Student: What is the target, and where does the binder sit?

Tutor: It is 8-oxo-dGTP diphosphatase. A 63-residue minibinder lies against a largely hydrophobic stretch of its strands and the neighboring loops. Every structure and every effect on binding here is a computed prediction, not a measurement.

Student: The target sequence is: MVSLSLLAVRAFIKNDKGEILIIKRSATCKTNPLRWELPGGKVNLGEPIEEALKREVKEETGLDINPDGILGVAEQELTIFKAIHIIIECSAKGRLRLSGEHEAYAWVKPGDLRYYELTDWFQNFLSKL

The starting binder, our first template, is: QITLVEMMKELVRQGDPEGVKQLAAVYALHPELNQGASLDSLSPEQRRIVERAMRKVREARAQ

What does the binder edit L29D do? L29, in helix 2, has no stable target contact.

Tutor: The design ranks worse. D29 hydrogen-bonds to target S5, and binder H30 to that residue's backbone, but these bonds may not repay the cost of taking water away from a charge.

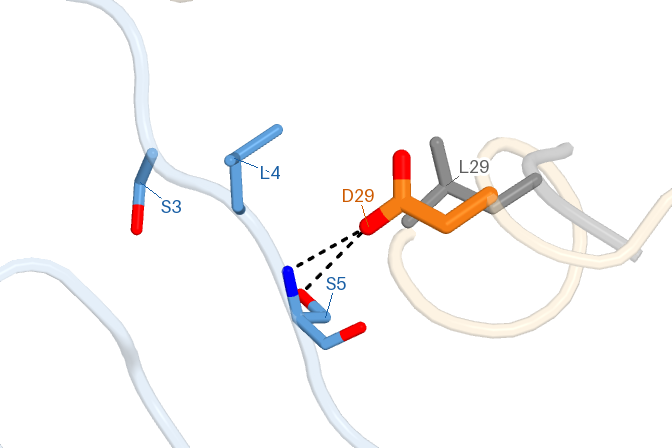
L29D is shown near target S3, L4 and S5, with the old side chain gray, the new one orange and target residues blue. In every panel, a dashed line is a polar contact in that particular model; the text counts only contacts that most of the models share.

Student: And T3N, at a loop residue that makes no lasting contact?

Tutor: Computed binding drops sharply, and no reliable pose emerges. Contacts don't explain it, though threonine may help start helix 1.

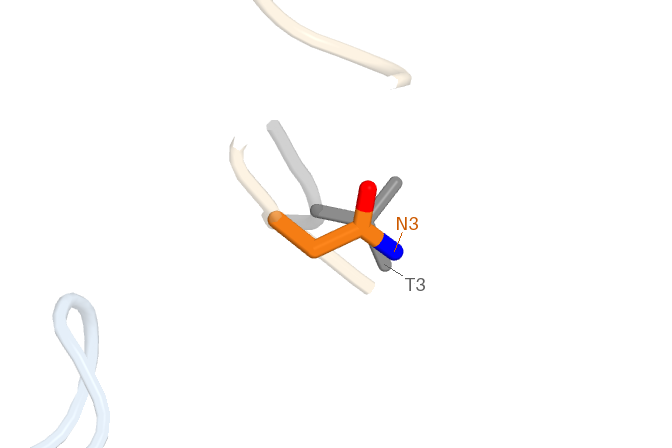
T3N is shown, with no target residue close enough to draw.

Student: What about L29G+L33A? Of the two, only loop residue L33 engages the target, at I49.

Tutor: It ranks about the same, so the template stays. In a different pose, G29 grazes target L45 and G46, while A33 makes no regular contact.

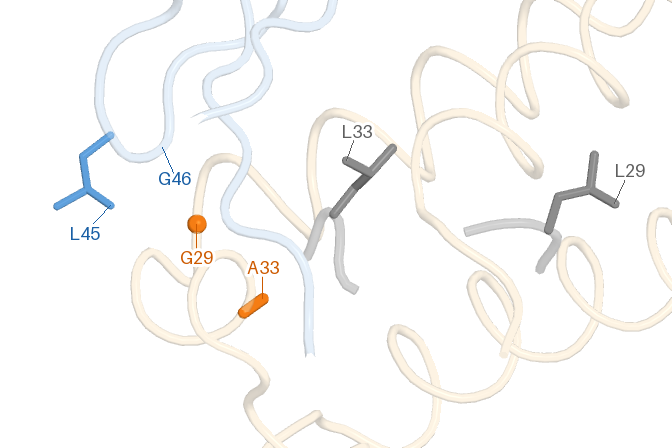
L29G+L33A is shown near target L45 and G46, with the old binder overlaid on the new pose.

Student: In L23Y+K56Y, L23 of helix 2 rests on target V73 and I86, while K56 of helix 3 has no steady partner. What happens?

Tutor: It is predicted to bind far worse and cannot be placed with confidence. Tyrosine may be too bulky there, but the two edits aren't separated.

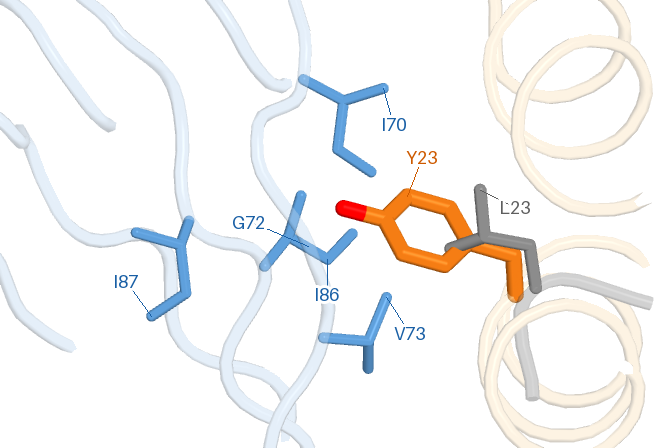
L23Y is overlaid on the earlier pose, near target I70, V73 and I86.

Student: How does H30Q fare? In the template, this loop histidine has no persistent contact.

Tutor: Computed binding is essentially unchanged. The pose differs, but Q30 finds no partner either, and the edit isn't kept.

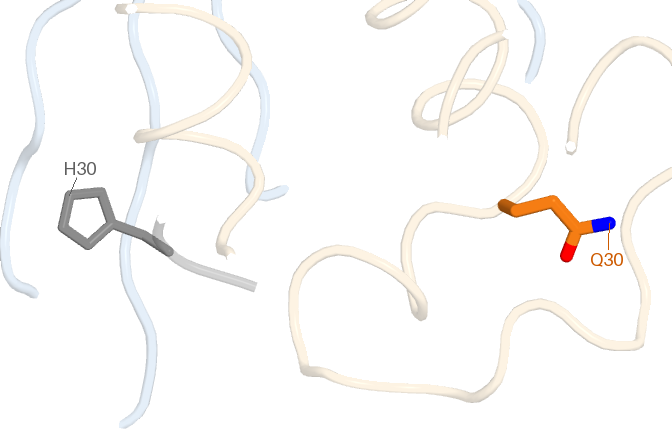
H30Q is shown with the old binder overlaid on the new pose.

Student: M7, in helix 1, lies against target I70 and I86. What does M7A do?

Tutor: It is expected to enhance affinity, and becomes the template. A7 only brushes those residues, and the binder shifts. Its I2 gains target I49 and I70, plus a backbone hydrogen bond to E50, while its L11 loses I70 and its Q22 loses V73 and E75. A small side chain probably lets this end settle more snugly.

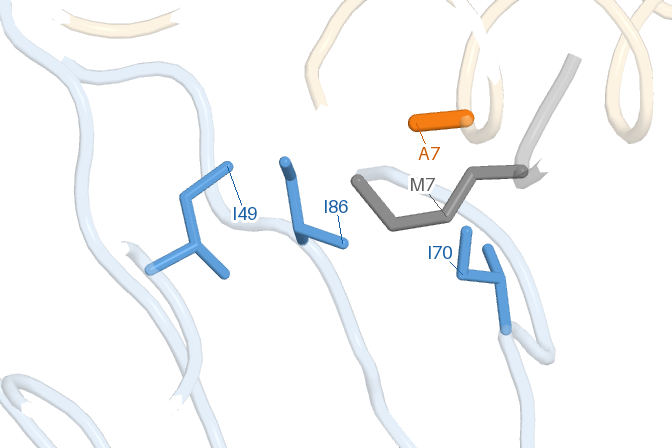
M7A is shown with target I49, I70 and I86.

Student: Next door, E6 just grazes target I70. What about E6Y?

Tutor: Computed binding goes up, and the edit is carried forward. Both Y6 and A7 now rest against I70, although binder L4 loses target L7. The ring plausibly covers isoleucine better than a carboxylate does.

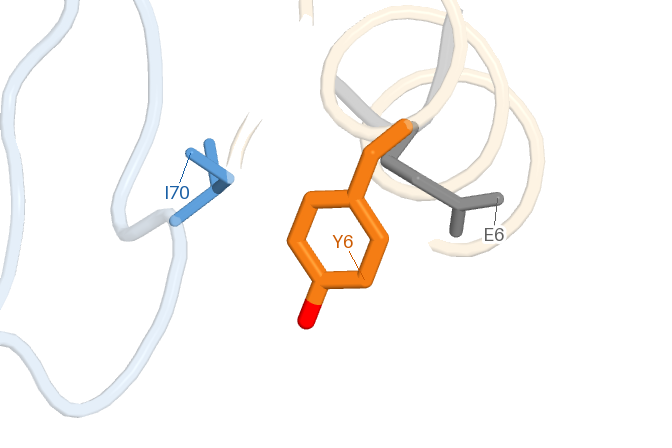
E6Y is shown beside target I70.

Student: T3 now lightly touches target I49. How does T3N do on this template?

Tutor: It ranks worse. N3 keeps that light touch, but binder I2 loses I49 and binder V26 loses target L7. Threonine may help hold the neighboring I2 in place.

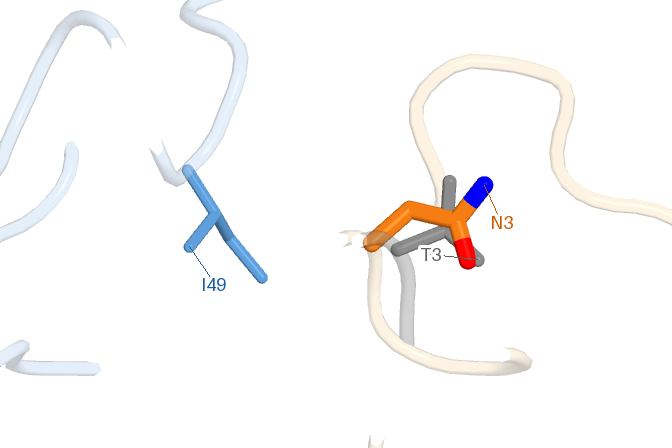
T3N is shown beside target I49.

Student: And E10V+K56R? E10, in helix 1, leans on target I70, and K56 skims target V2.

Tutor: The pair is expected to reduce affinity greatly. V10 still meets I70, and R56 has no stable contact. Such small contact changes don't explain the loss.

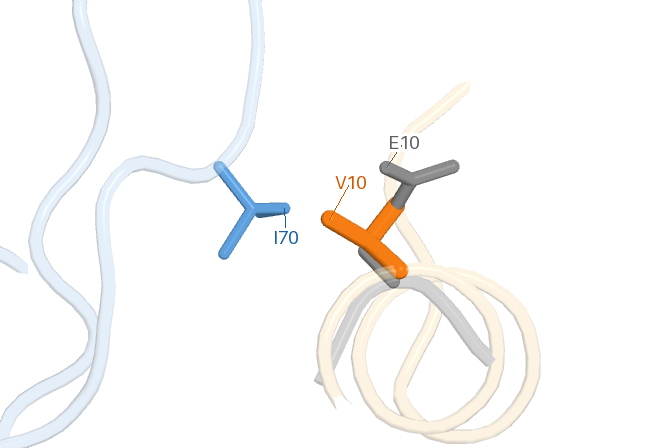
E10V is shown beside target I70.

Student: In this template, L29 sits against target L4 and S5, and H30 hydrogen-bonds to the S5 backbone. What comes of L29D+H30Q?

Tutor: That design ranks far worse. The binder adopts another pose, with D29 brushing target L45 and G46 and Q30 disengaged. Losing the hold on S5 is a plausible cause.

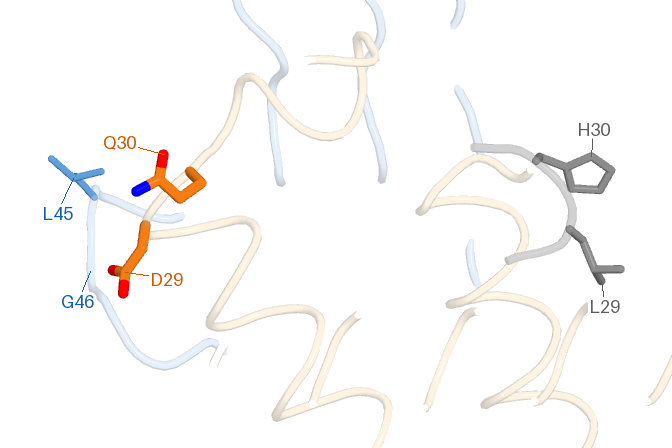
L29D+H30Q is shown near target L45 and G46, with the old binder overlaid on the new pose.

Student: What about A7L, where alanine nestles against target I70?

Tutor: Computed binding falls steeply. The leucine reaches target I70 and I86, but binder I2 loses I70, I88 and its backbone bond to E50. Like methionine, leucine seems to gain local contact at I2's expense.

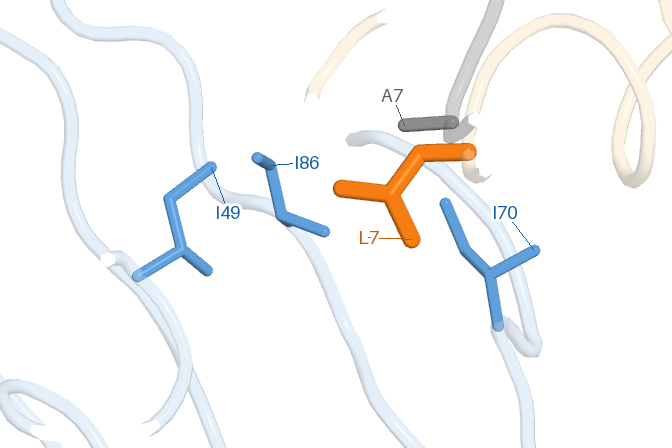
A7L is shown with target I49, I70 and I86.

Student: Y6E+S41N changes the tyrosine on target I70 and a loop serine with no regular contact. How does it rank?

Tutor: Far worse. E6 scarcely reaches I70, and N41 finds no partner. This agrees with the earlier preference for tyrosine, though S41N may contribute.

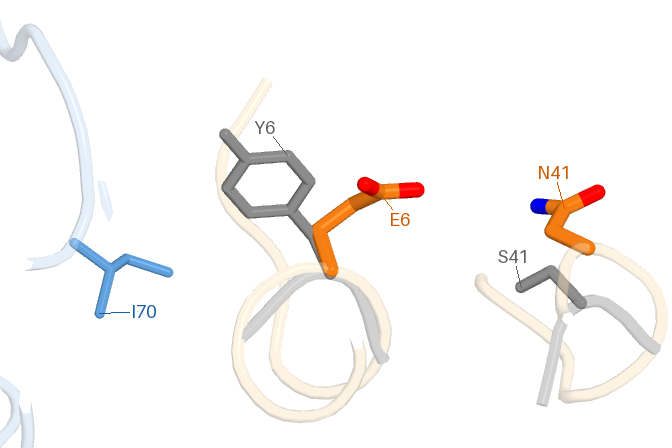
Y6E+S41N is shown with target I70.

Student: And A25E+H30Q? A25, in helix 2, has no lasting contact, while H30 holds the backbone of target S5.

Tutor: It is predicted to bind much worse. The pose changes, E25 lands on target P48, and Q30 lacks the S5 bond. H30Q was neutral when histidine had no partner, so that bond may matter now.

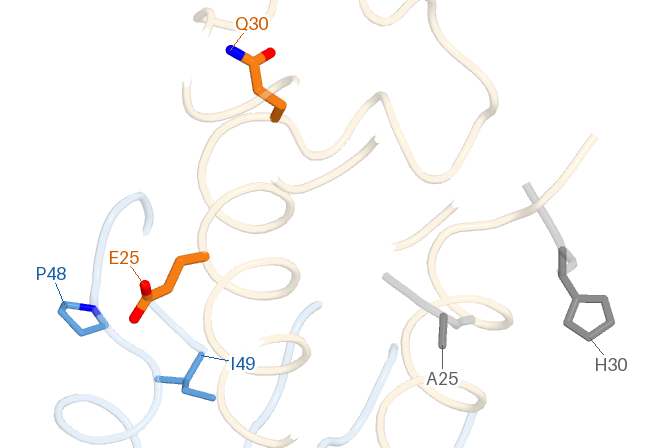
A25E+H30Q is shown near target P48 and I49, with the old binder overlaid on the new pose.

Student: What about A25E+L29D, changing that same alanine and the leucine against target L4 and S5?

Tutor: This design is predicted to bind better and becomes the template. E25 forms a salt bridge with target K82, despite the like charge of target E75 nearby. D29 hydrogen-bonds to the side chain and backbone of S5, and binder R61 gains target V2. Both edits appeared in poorer designs, so their value probably depends on context, including keeping H30. Neither earns the credit alone.

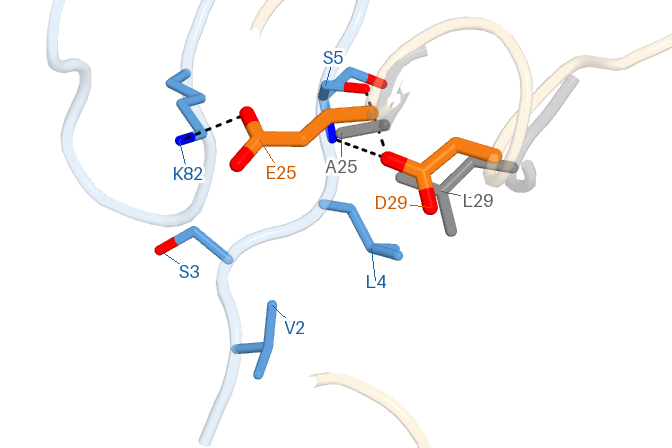
A25E+L29D is shown with target V2, S3, L4, S5 and K82.

Student: Loop residue Q35 hydrogen-bonds to the backbone of target G46 and lies against P48. What does Q35P do?

Tutor: Computed binding goes down a long way. The pose changes, and P35 keeps neither contact. Proline cannot donate a hydrogen bond and may also distort the loop.

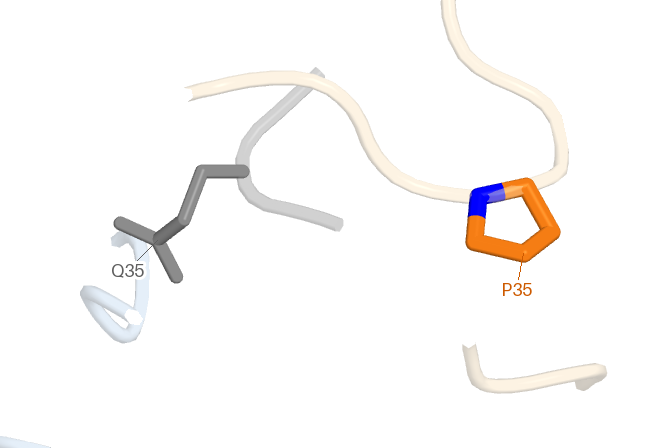
Q35P is shown with the old binder overlaid on the new pose.

Student: How about A7K, at the alanine facing target I70?

Tutor: It ranks far worse, with no dependable pose. A long, charged side chain probably fits badly in this tight hydrophobic spot.

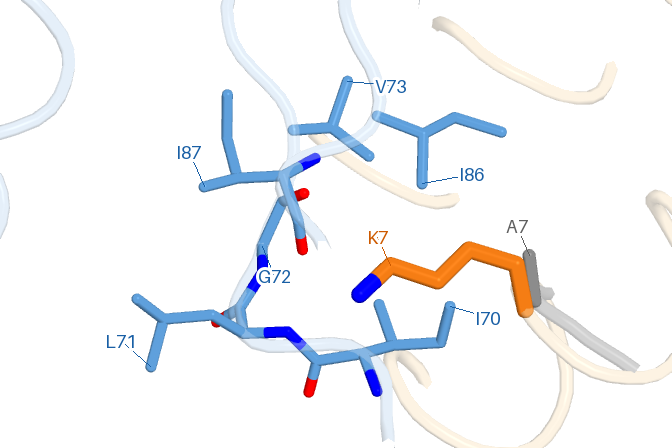
A7K is overlaid on the earlier pose, near target I70, V73 and I86.

Student: And L11E+L23M? L11, in helix 1, covers target G72 and V73, and L23 covers V73 and I86.

Tutor: The pair is expected to reduce affinity severely, and the binder's placement becomes uncertain. Burying glutamate is a likely cost, but methionine could share the blame.

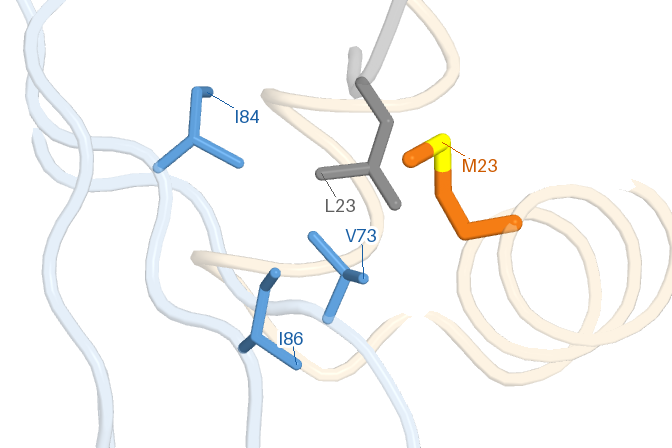
L23M is overlaid on the earlier pose, near target V73, I84 and I86.

Student: Which design is best overall?

Tutor: The one carrying E6Y+M7A+A25E+L29D. It is predicted to bind far better than the start, with a confidently modelled interface.

Its sequence is: QITLVYAMKELVRQGDPEGVKQLAEVYADHPELNQGASLDSLSPEQRRIVERAMRKVREARAQ

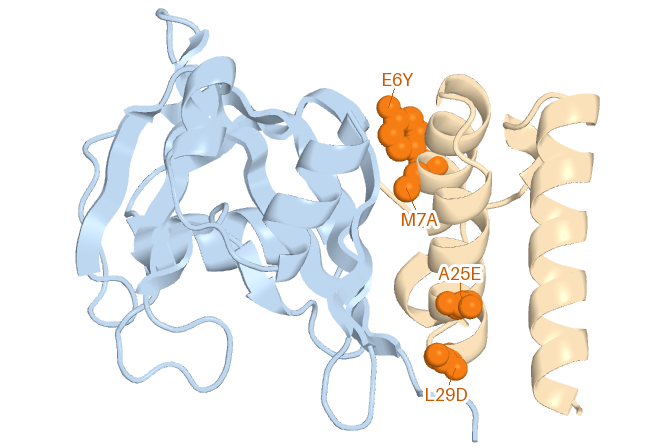
The final complex is shown with the target pale blue, the binder pale orange and side chains that differ from the start as orange spheres.

Student: So what does this target want from a binder?

Tutor: The predictions favor a close-fitting hydrophobic center. Binder I2, Y6, A7 and E10 surround target I70, with an aromatic ring preferred at position 6 and a small side chain at 7. Binder L11, L23 and V26 together cover target V73, I86, I84 and L7.

At the rim, they favor matched polar groups acting together: binder E25 with target K82, D29 and H30 with target S5, and Q35 with the backbone of target G46. They argue against bulk or charge at binder position 7, asparagine at 3 and proline at 35. Less certainly, because the evidence comes from paired edits, they also discourage replacing E10, L11, L23 or an H30 that holds S5.